# A minibinder at the strand edge of a bacterial nucleotidyltransferase

A phenylalanine in a short β-strand marks this site on a bacterial nucleotidyltransferase family protein, flanked by loops bearing proline, leucine and aspartate. The binder is an 85-residue miniprotein. All structures and binding outcomes here are computed, not measured.

Target: MLRALSAAGADFLLVGAYAMAAHGVPRATGDLDIWVRPARDNAARVLRALATFGAPLGDLTAADLATPGTVFQLGLAPRRIDILTAIDGVTFETAWRRRVRGHLDDVNVPVIGRTELLRNKRVLGRPKDLVDIGLLARRPARKKRPPRRPRSRR

Starting binder: MKNFDGVLIIKGGKIPFKILIYFNPNKESFKKALKSAFEILKKKMSEKEAKKIIKELKKLPLLKNGKQILKDKKGKIIIEVKKLK

Predicted structure:
């Protein structure tokens, strides 16, 4: 799937469990969550990629893939592929600008940034999402800040 | 190249959404598709509302040799289970 999307020139971001792993929180998963830009030109590229992959397309349209709120799911757990046109709390364009590079199946792939992944988890707010927020919030090595001066003028 | 002969479709809501889940038309595959639909719906609505939609999907017959009739609920949520042949 990822090679087919890249070959078609589709704009996409890995989200979900593979994004967690890319940010240092490993997850046991077979599910592949792919967020695609909800735009007409990108929808055509995604449909070509799905056709190359051999996905059934009879009920999925370019209009569906151009509209935020579509979930297309192929396969069943533990080997499932989800194509999403939206996630909660983040726009695709914001996430795209802050994307990071990941590596999966010998392919360099764009991944949702840590900030945007955290924002999505906060909006969802389920118990497992709160656990994920805690795990993602592990700080990088932080420089010691000087103590605040007693002066409060500033 | 997976052969999927059935699709589960959920459409509608005030904010438009569409969920398409491809499955094989057997009880086990349909049960897994319903589980997946429930998990997706819980991200979009309350668990109570999601359970209600899944209950209505379970009433739809599994695909046999034709289209299944969708259940229309006042134009808010449209549910459908159909064969892709």

The binder's second strand pairs with target Val71 and Gln73, placing binder Leu20 and Tyr22 against that phenylalanine, Phe72. Each candidate is made from the running best, initially the starting binder, and compared with it.

## The paired strand and its flanks

Computationally, the binder carrying Y22S + L84M binds comparably to the running best. Ser22 keeps the strand pairing but gives up the ring's contacts with target Pro56, Phe72 and Leu74, while Met84, in the binder's tail, reaches target Gly58. Either the ring is dispensable or methionine compensates; neither mutation is kept.

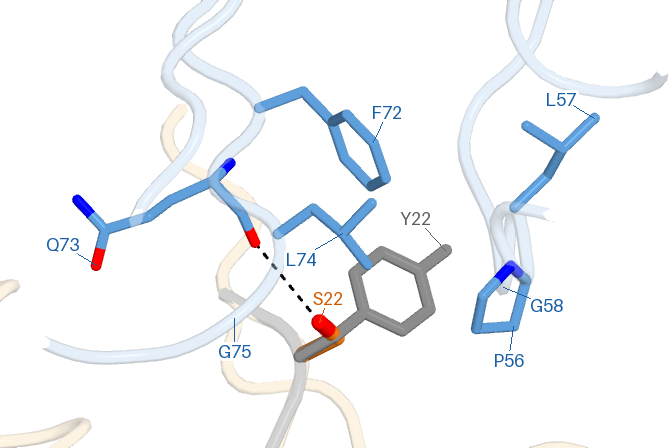
Y22S near target Pro56, Phe72 and Leu74, with the old side chain gray, the new one orange and target residues blue. Each close-up shows one of several predicted models, with close polar atoms joined by dashes; the text counts only contacts that most of the models share.

If you make F4I + L20Y, predicted binding falls sharply. Ile4, in the binder's opening loop, retains target Pro56 but loses Leu74 and Gly75. Tyr20 adds a hydrogen bond to target Asp59, yet binder Ile9 and Lys18 lose their hold on that residue. Either mutation could be responsible.

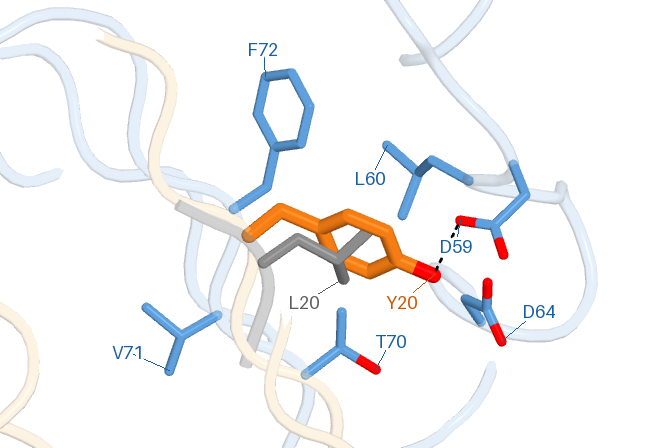
L20Y beside target Asp59, Leu60 and Phe72.

Carrying K82S, the binder is predicted to be weaker. Lys82, on its fourth strand, forms a salt bridge with target Asp59 that serine cannot replace. Binder Glu80 also ends up near that aspartate, so attraction probably gives way to repulsion.

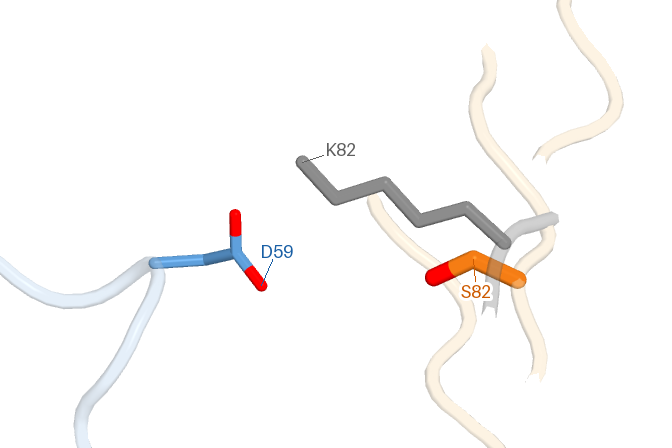
K82S with target Asp59.

## The helix facing target Gln73 and Arg80

Under S36A, computed affinity goes down. The hydroxyl of binder Ser36 hydrogen-bonds to target Gln73 and Arg80, whereas alanine only grazes Gln73. Losing those polar links is the likely cost.

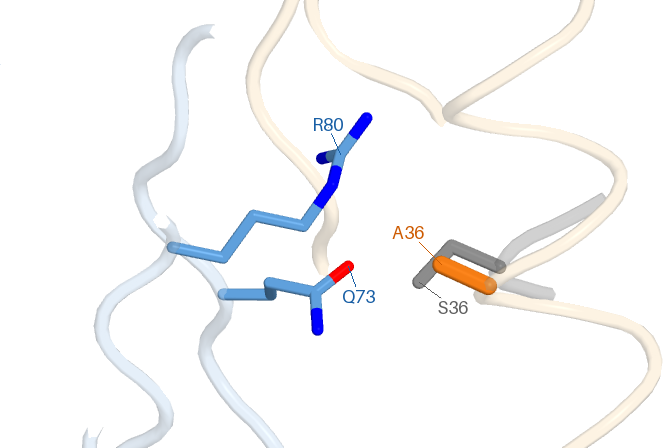
S36A facing target Gln73 and Arg80.

The model says S36E + L84M weakens the interface. Glu36 forms a salt bridge with target Arg80 but no hydrogen bond to Gln73, and Met84 rests against target Pro56. Though the mutations are not separated, both replacements of Ser36 are consistent with a preference for a small hydrogen-bonding group.

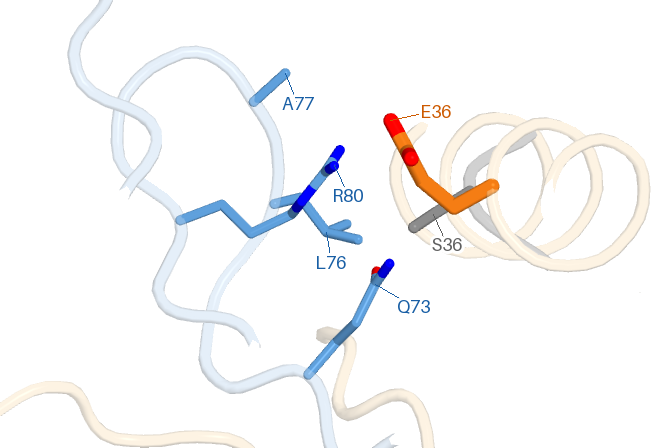
S36E near target Gln73 and Arg80.

## Around target Pro56 and Phe72

For Y22H, predicted binding is essentially unchanged. Binder His22 preserves the contacts with target Pro56, Phe72 and Leu74 and hydrogen-bonds to the Pro56 backbone. A smaller ring appears adequate, but Tyr22 stays.

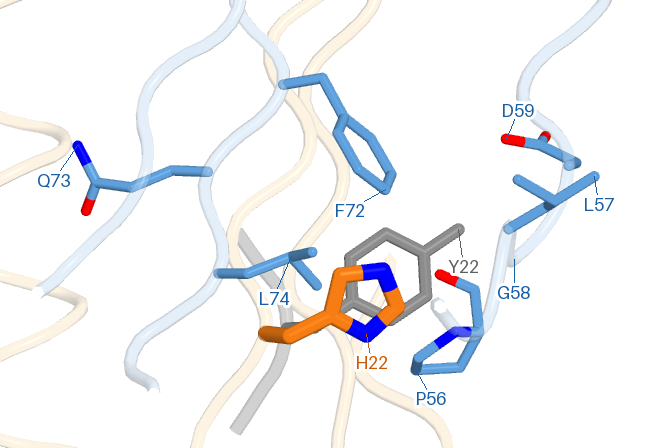
Y22H among target Pro56, Phe72 and Leu74.

Computationally, the F4Y candidate matches the running best. Binder Tyr4 exchanges contact with target Pro56 and Leu74 for contact with Leu76 and hydrogen bonds to the Gly75 and Leu76 backbone. The trade seems even, and Phe4 remains.

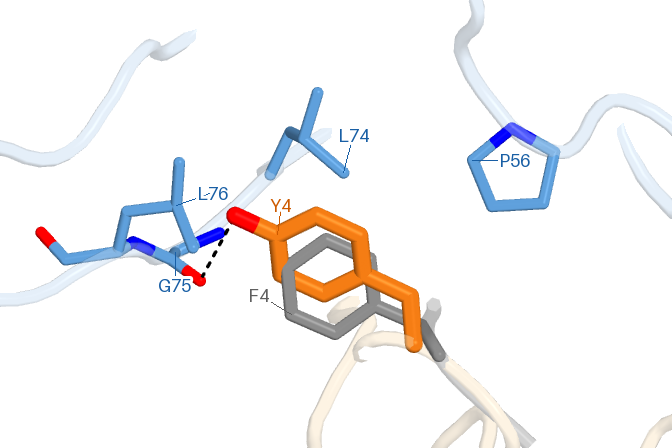
F4Y near target Pro56, Leu74, Gly75 and Leu76.

If you make L20D, predicted binding stays about level, although the binder repositions. Asp20 abandons target Leu60 and Phe72 and lies near the like-charged Asp59, and binder Lys18 loses its salt bridge to target Asp64. New bonds from binder Asp5 and Gly6 to target Leu76 and Gly75 may compensate. Leu20 stays.

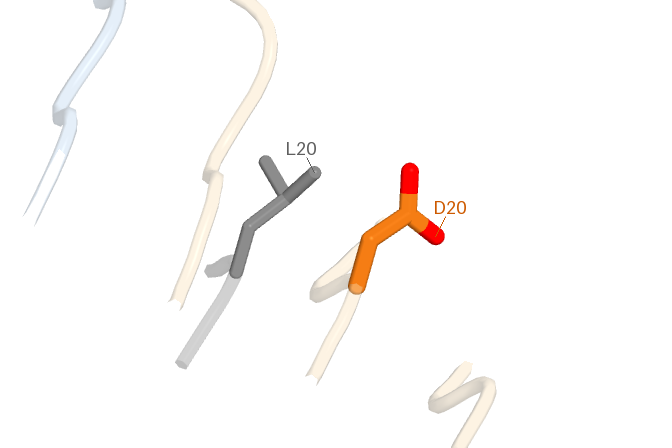
L20D, with the old binder superimposed on the new pose.

Carrying V7I + I19Q, the binder is predicted to be far weaker, and no reliable placement emerges. Binder Val7 and Ile19 only brush target Asp59 and Val71, respectively, so contacts do not explain the loss. These strand residues may support the binder's own fold.

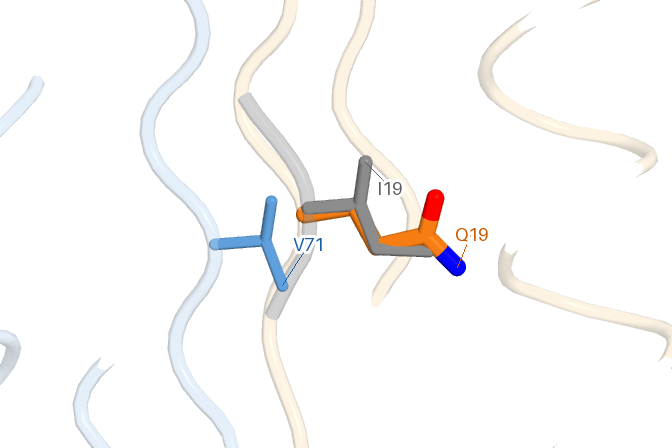
I19Q near target Val71.

Under L20I, computed affinity goes up, and this candidate becomes the running best. Binder Ile20 keeps the strand pairing and the nonpolar contacts with target Leu60 and Phe72, while easing away from Asp59. Binder Tyr22 gains a hydrogen bond to the target Pro56 backbone, which binder Phe4 no longer touches. Isoleucine's β-branching may suit the strand, though contacts alone give no clear explanation.

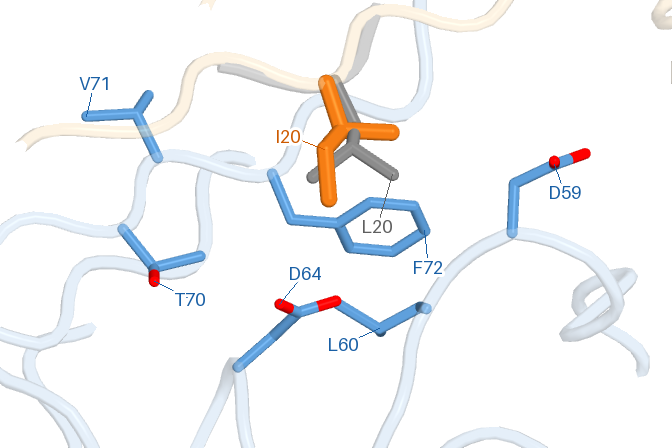
L20I beside target Asp59, Leu60 and Phe72.

## The strand opposite target Val71 and Gln73

The model says I19V + I21L weakens the interface. Binder Val19 still skims target Val71, and Leu21 lies against target Gln73 as isoleucine does. With contacts so similar, the cause is unclear.

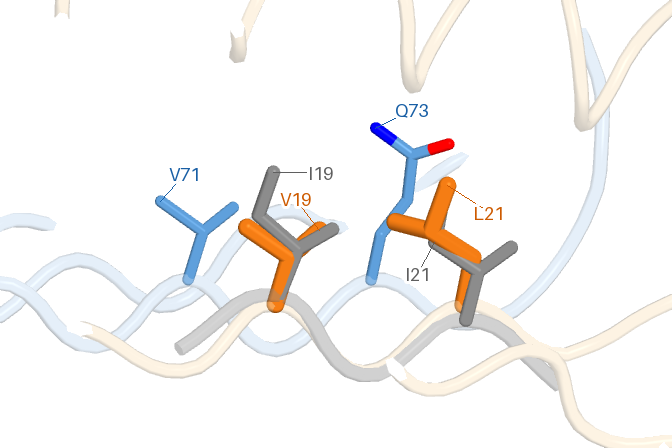
I19V + I21L opposite target Val71 and Gln73.

For I20K + I21Y, predicted binding deteriorates severely, leaving no dependable model of the complex. Lysine would bring a charge toward target Leu60 and Phe72, and tyrosine would add bulk at Gln73. Either could disrupt the pairing.

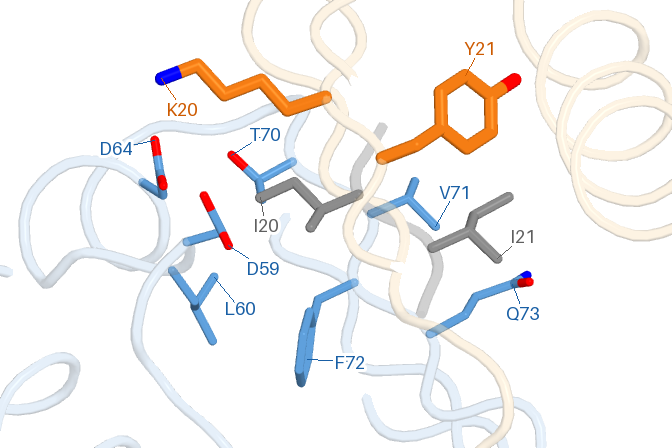
I20K + I21Y overlaid on the earlier pose, near target Leu60, Phe72 and Gln73.

Computationally, the binder carrying M1S + I21F binds less favorably, and it docks differently. Binder position 1 has no persistent target contact before or after, while Phe21 loses isoleucine's contact with target Gln73. Every replacement of Ile21 accompanies a predicted loss, but none is tested alone.

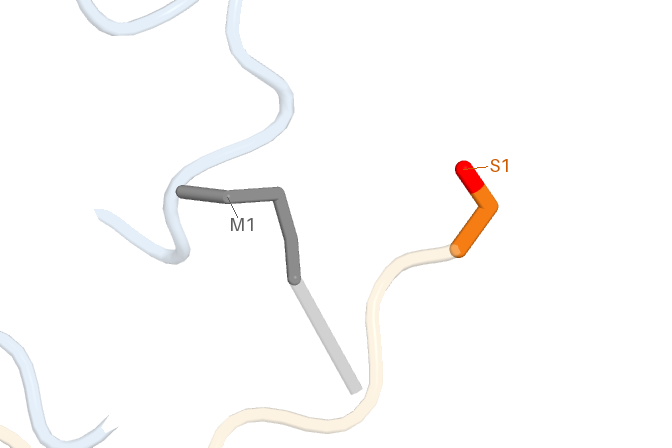
M1S, with the old binder superimposed on the new pose.

## The rim of the interface

If you make K43Y, predicted binding drops steeply. Lys43, on the binder's helix, leans on target Leu124 near the like-charged Arg126. Tyrosine removes that repulsion and hydrogen-bonds to Arg126, but the binder moves, losing the Leu124 contact and the salt bridge from its Lys18 to target Asp64. The local gain apparently costs more elsewhere.

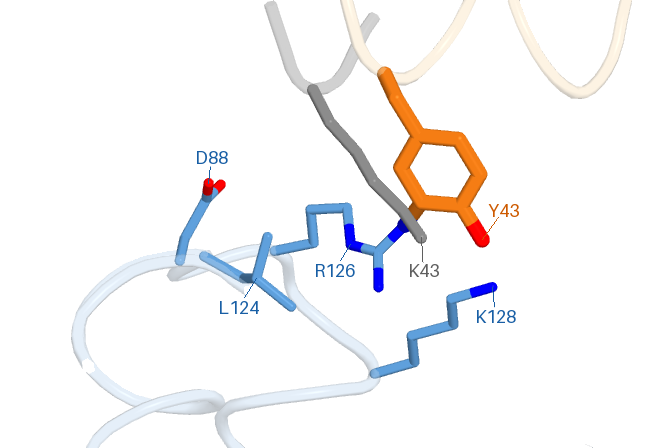
K43Y near target Leu124 and Arg126.

Carrying K18N, the binder is expected to bind about as well as the running best. Asn18 keeps the backbone bonds to target Gly69 and Val71 and replaces the Asp64 salt bridge with hydrogen bonds to Asp64 and Thr70. A neutral polar group seems sufficient, but Lys18 is retained.

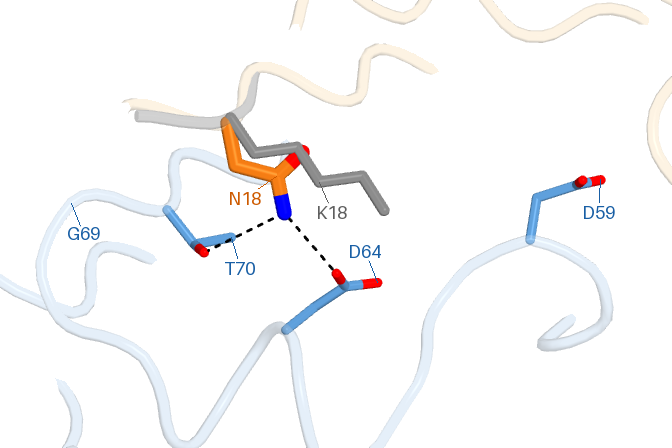
K18N beside target Asp64, Gly69 and Thr70.

Under P16Y + F17M, computed affinity falls substantially. The original residues, in the binder loop before the paired strand, lightly touch target Pro68 and Gly69; their replacements make no lasting contact. The binder shifts and its Lys18 releases target Asp64, suggesting that this loop helps position the strand.

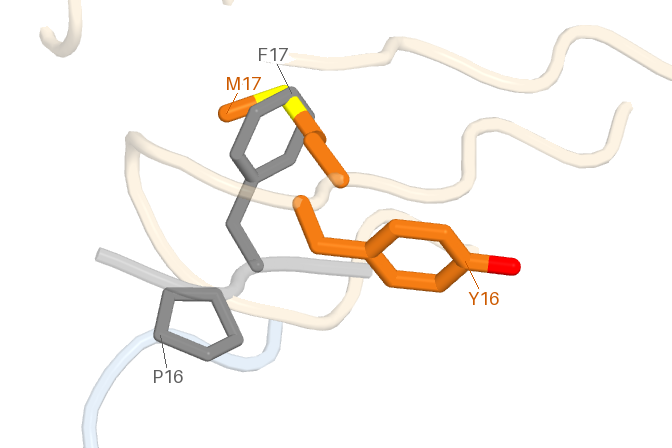
P16Y + F17M, with the old binder superimposed on the new pose.

## The amino terminus and the target's loops

The model says M1F + I20V greatly weakens the interface. Binder Phe1 gains contact with target Ala55 and Pro56, but in a displaced pose Val20 loses Leu60, Phe72 and the strand pairing. Valine may be too short, or Phe1 may draw the binder aside; L20D loses the same contacts without a predicted penalty.

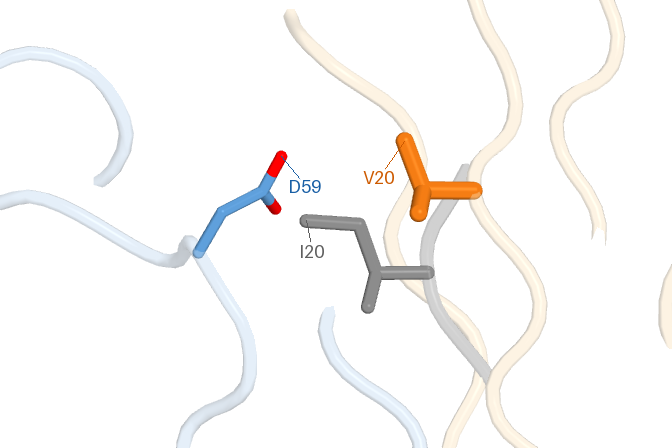
I20V near target Asp59, with the old binder superimposed on the new pose.

For K2L + S29N, predicted binding improves, and both mutations are carried forward. Neither original residue holds the target consistently. Leu2 now nestles against target Phe53 and Leu74 and forms a backbone hydrogen bond with Gly54, while Asn29, on the binder's helix, meets target Leu76. Binder Phe4 regains target Pro56, and binder Tyr22 switches its hydrogen bonding from Pro56 to Asp59. Covering more nonpolar surface plausibly helps, though the credit cannot be divided.

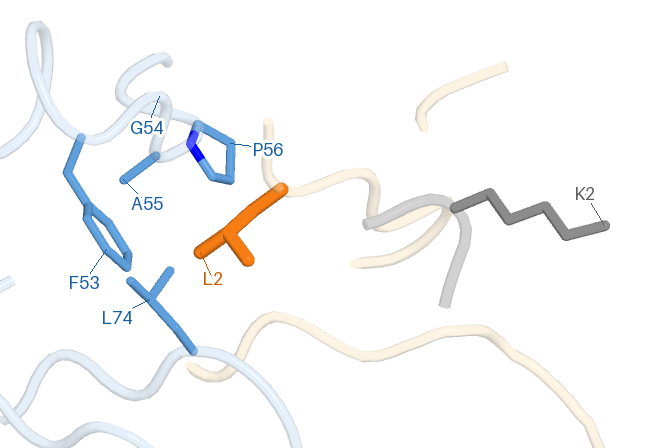
K2L near target Phe53, Gly54 and Leu74, with the old binder superimposed on the new pose.

## What the target asks of a binder

The best design overall carries K2L + L20I + S29N. Its interface is modelled confidently, and it is predicted to bind far better than the starting binder.

Final binder: MLNFDGVLIIKGGKIPFKIIIYFNPNKENFKKALKSAFEILKKKMSEKEAKKIIKELKKLPLLKNGKQILKDKKGKIIIEVKKLK

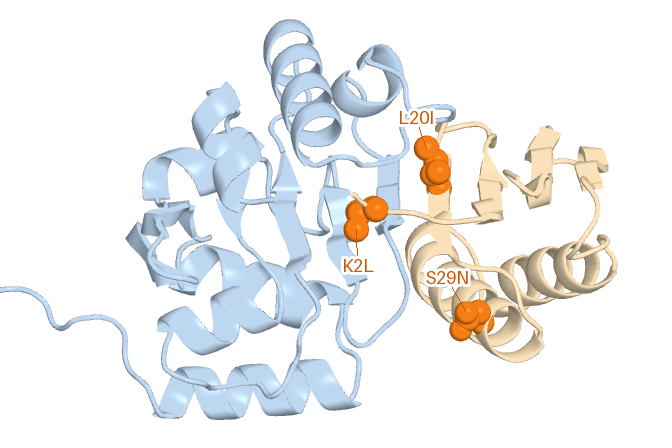
The final complex, with the target pale blue, the binder pale orange and the side chains that differ from the start as orange spheres.

The predictions favor a binder strand, residues 18 to 22, paired along target Gly69 to Gly75, with isoleucine at position 20 against target Leu60 and Phe72. Binder position 22 accepts tyrosine or histidine, position 4 phenylalanine or tyrosine, and position 18 lysine or asparagine facing target Asp64. Around this core they favor binder Lys82 opposite target Asp59, a small hydroxyl at position 36 for target Gln73, and Leu2 together with Asn29 to cover target Phe53, Leu74 and Leu76.

They disfavor removing the charge at binder position 82, stripping the hydroxyl from 36 and placing tyrosine at 43. Paired mutations also counsel caution at binder Val7, Pro16, Phe17, Ile19 and Ile21, however modest their target contacts. An added hydrogen bond or salt bridge is no assurance of better predicted binding, especially when it displaces contacts the binder already has.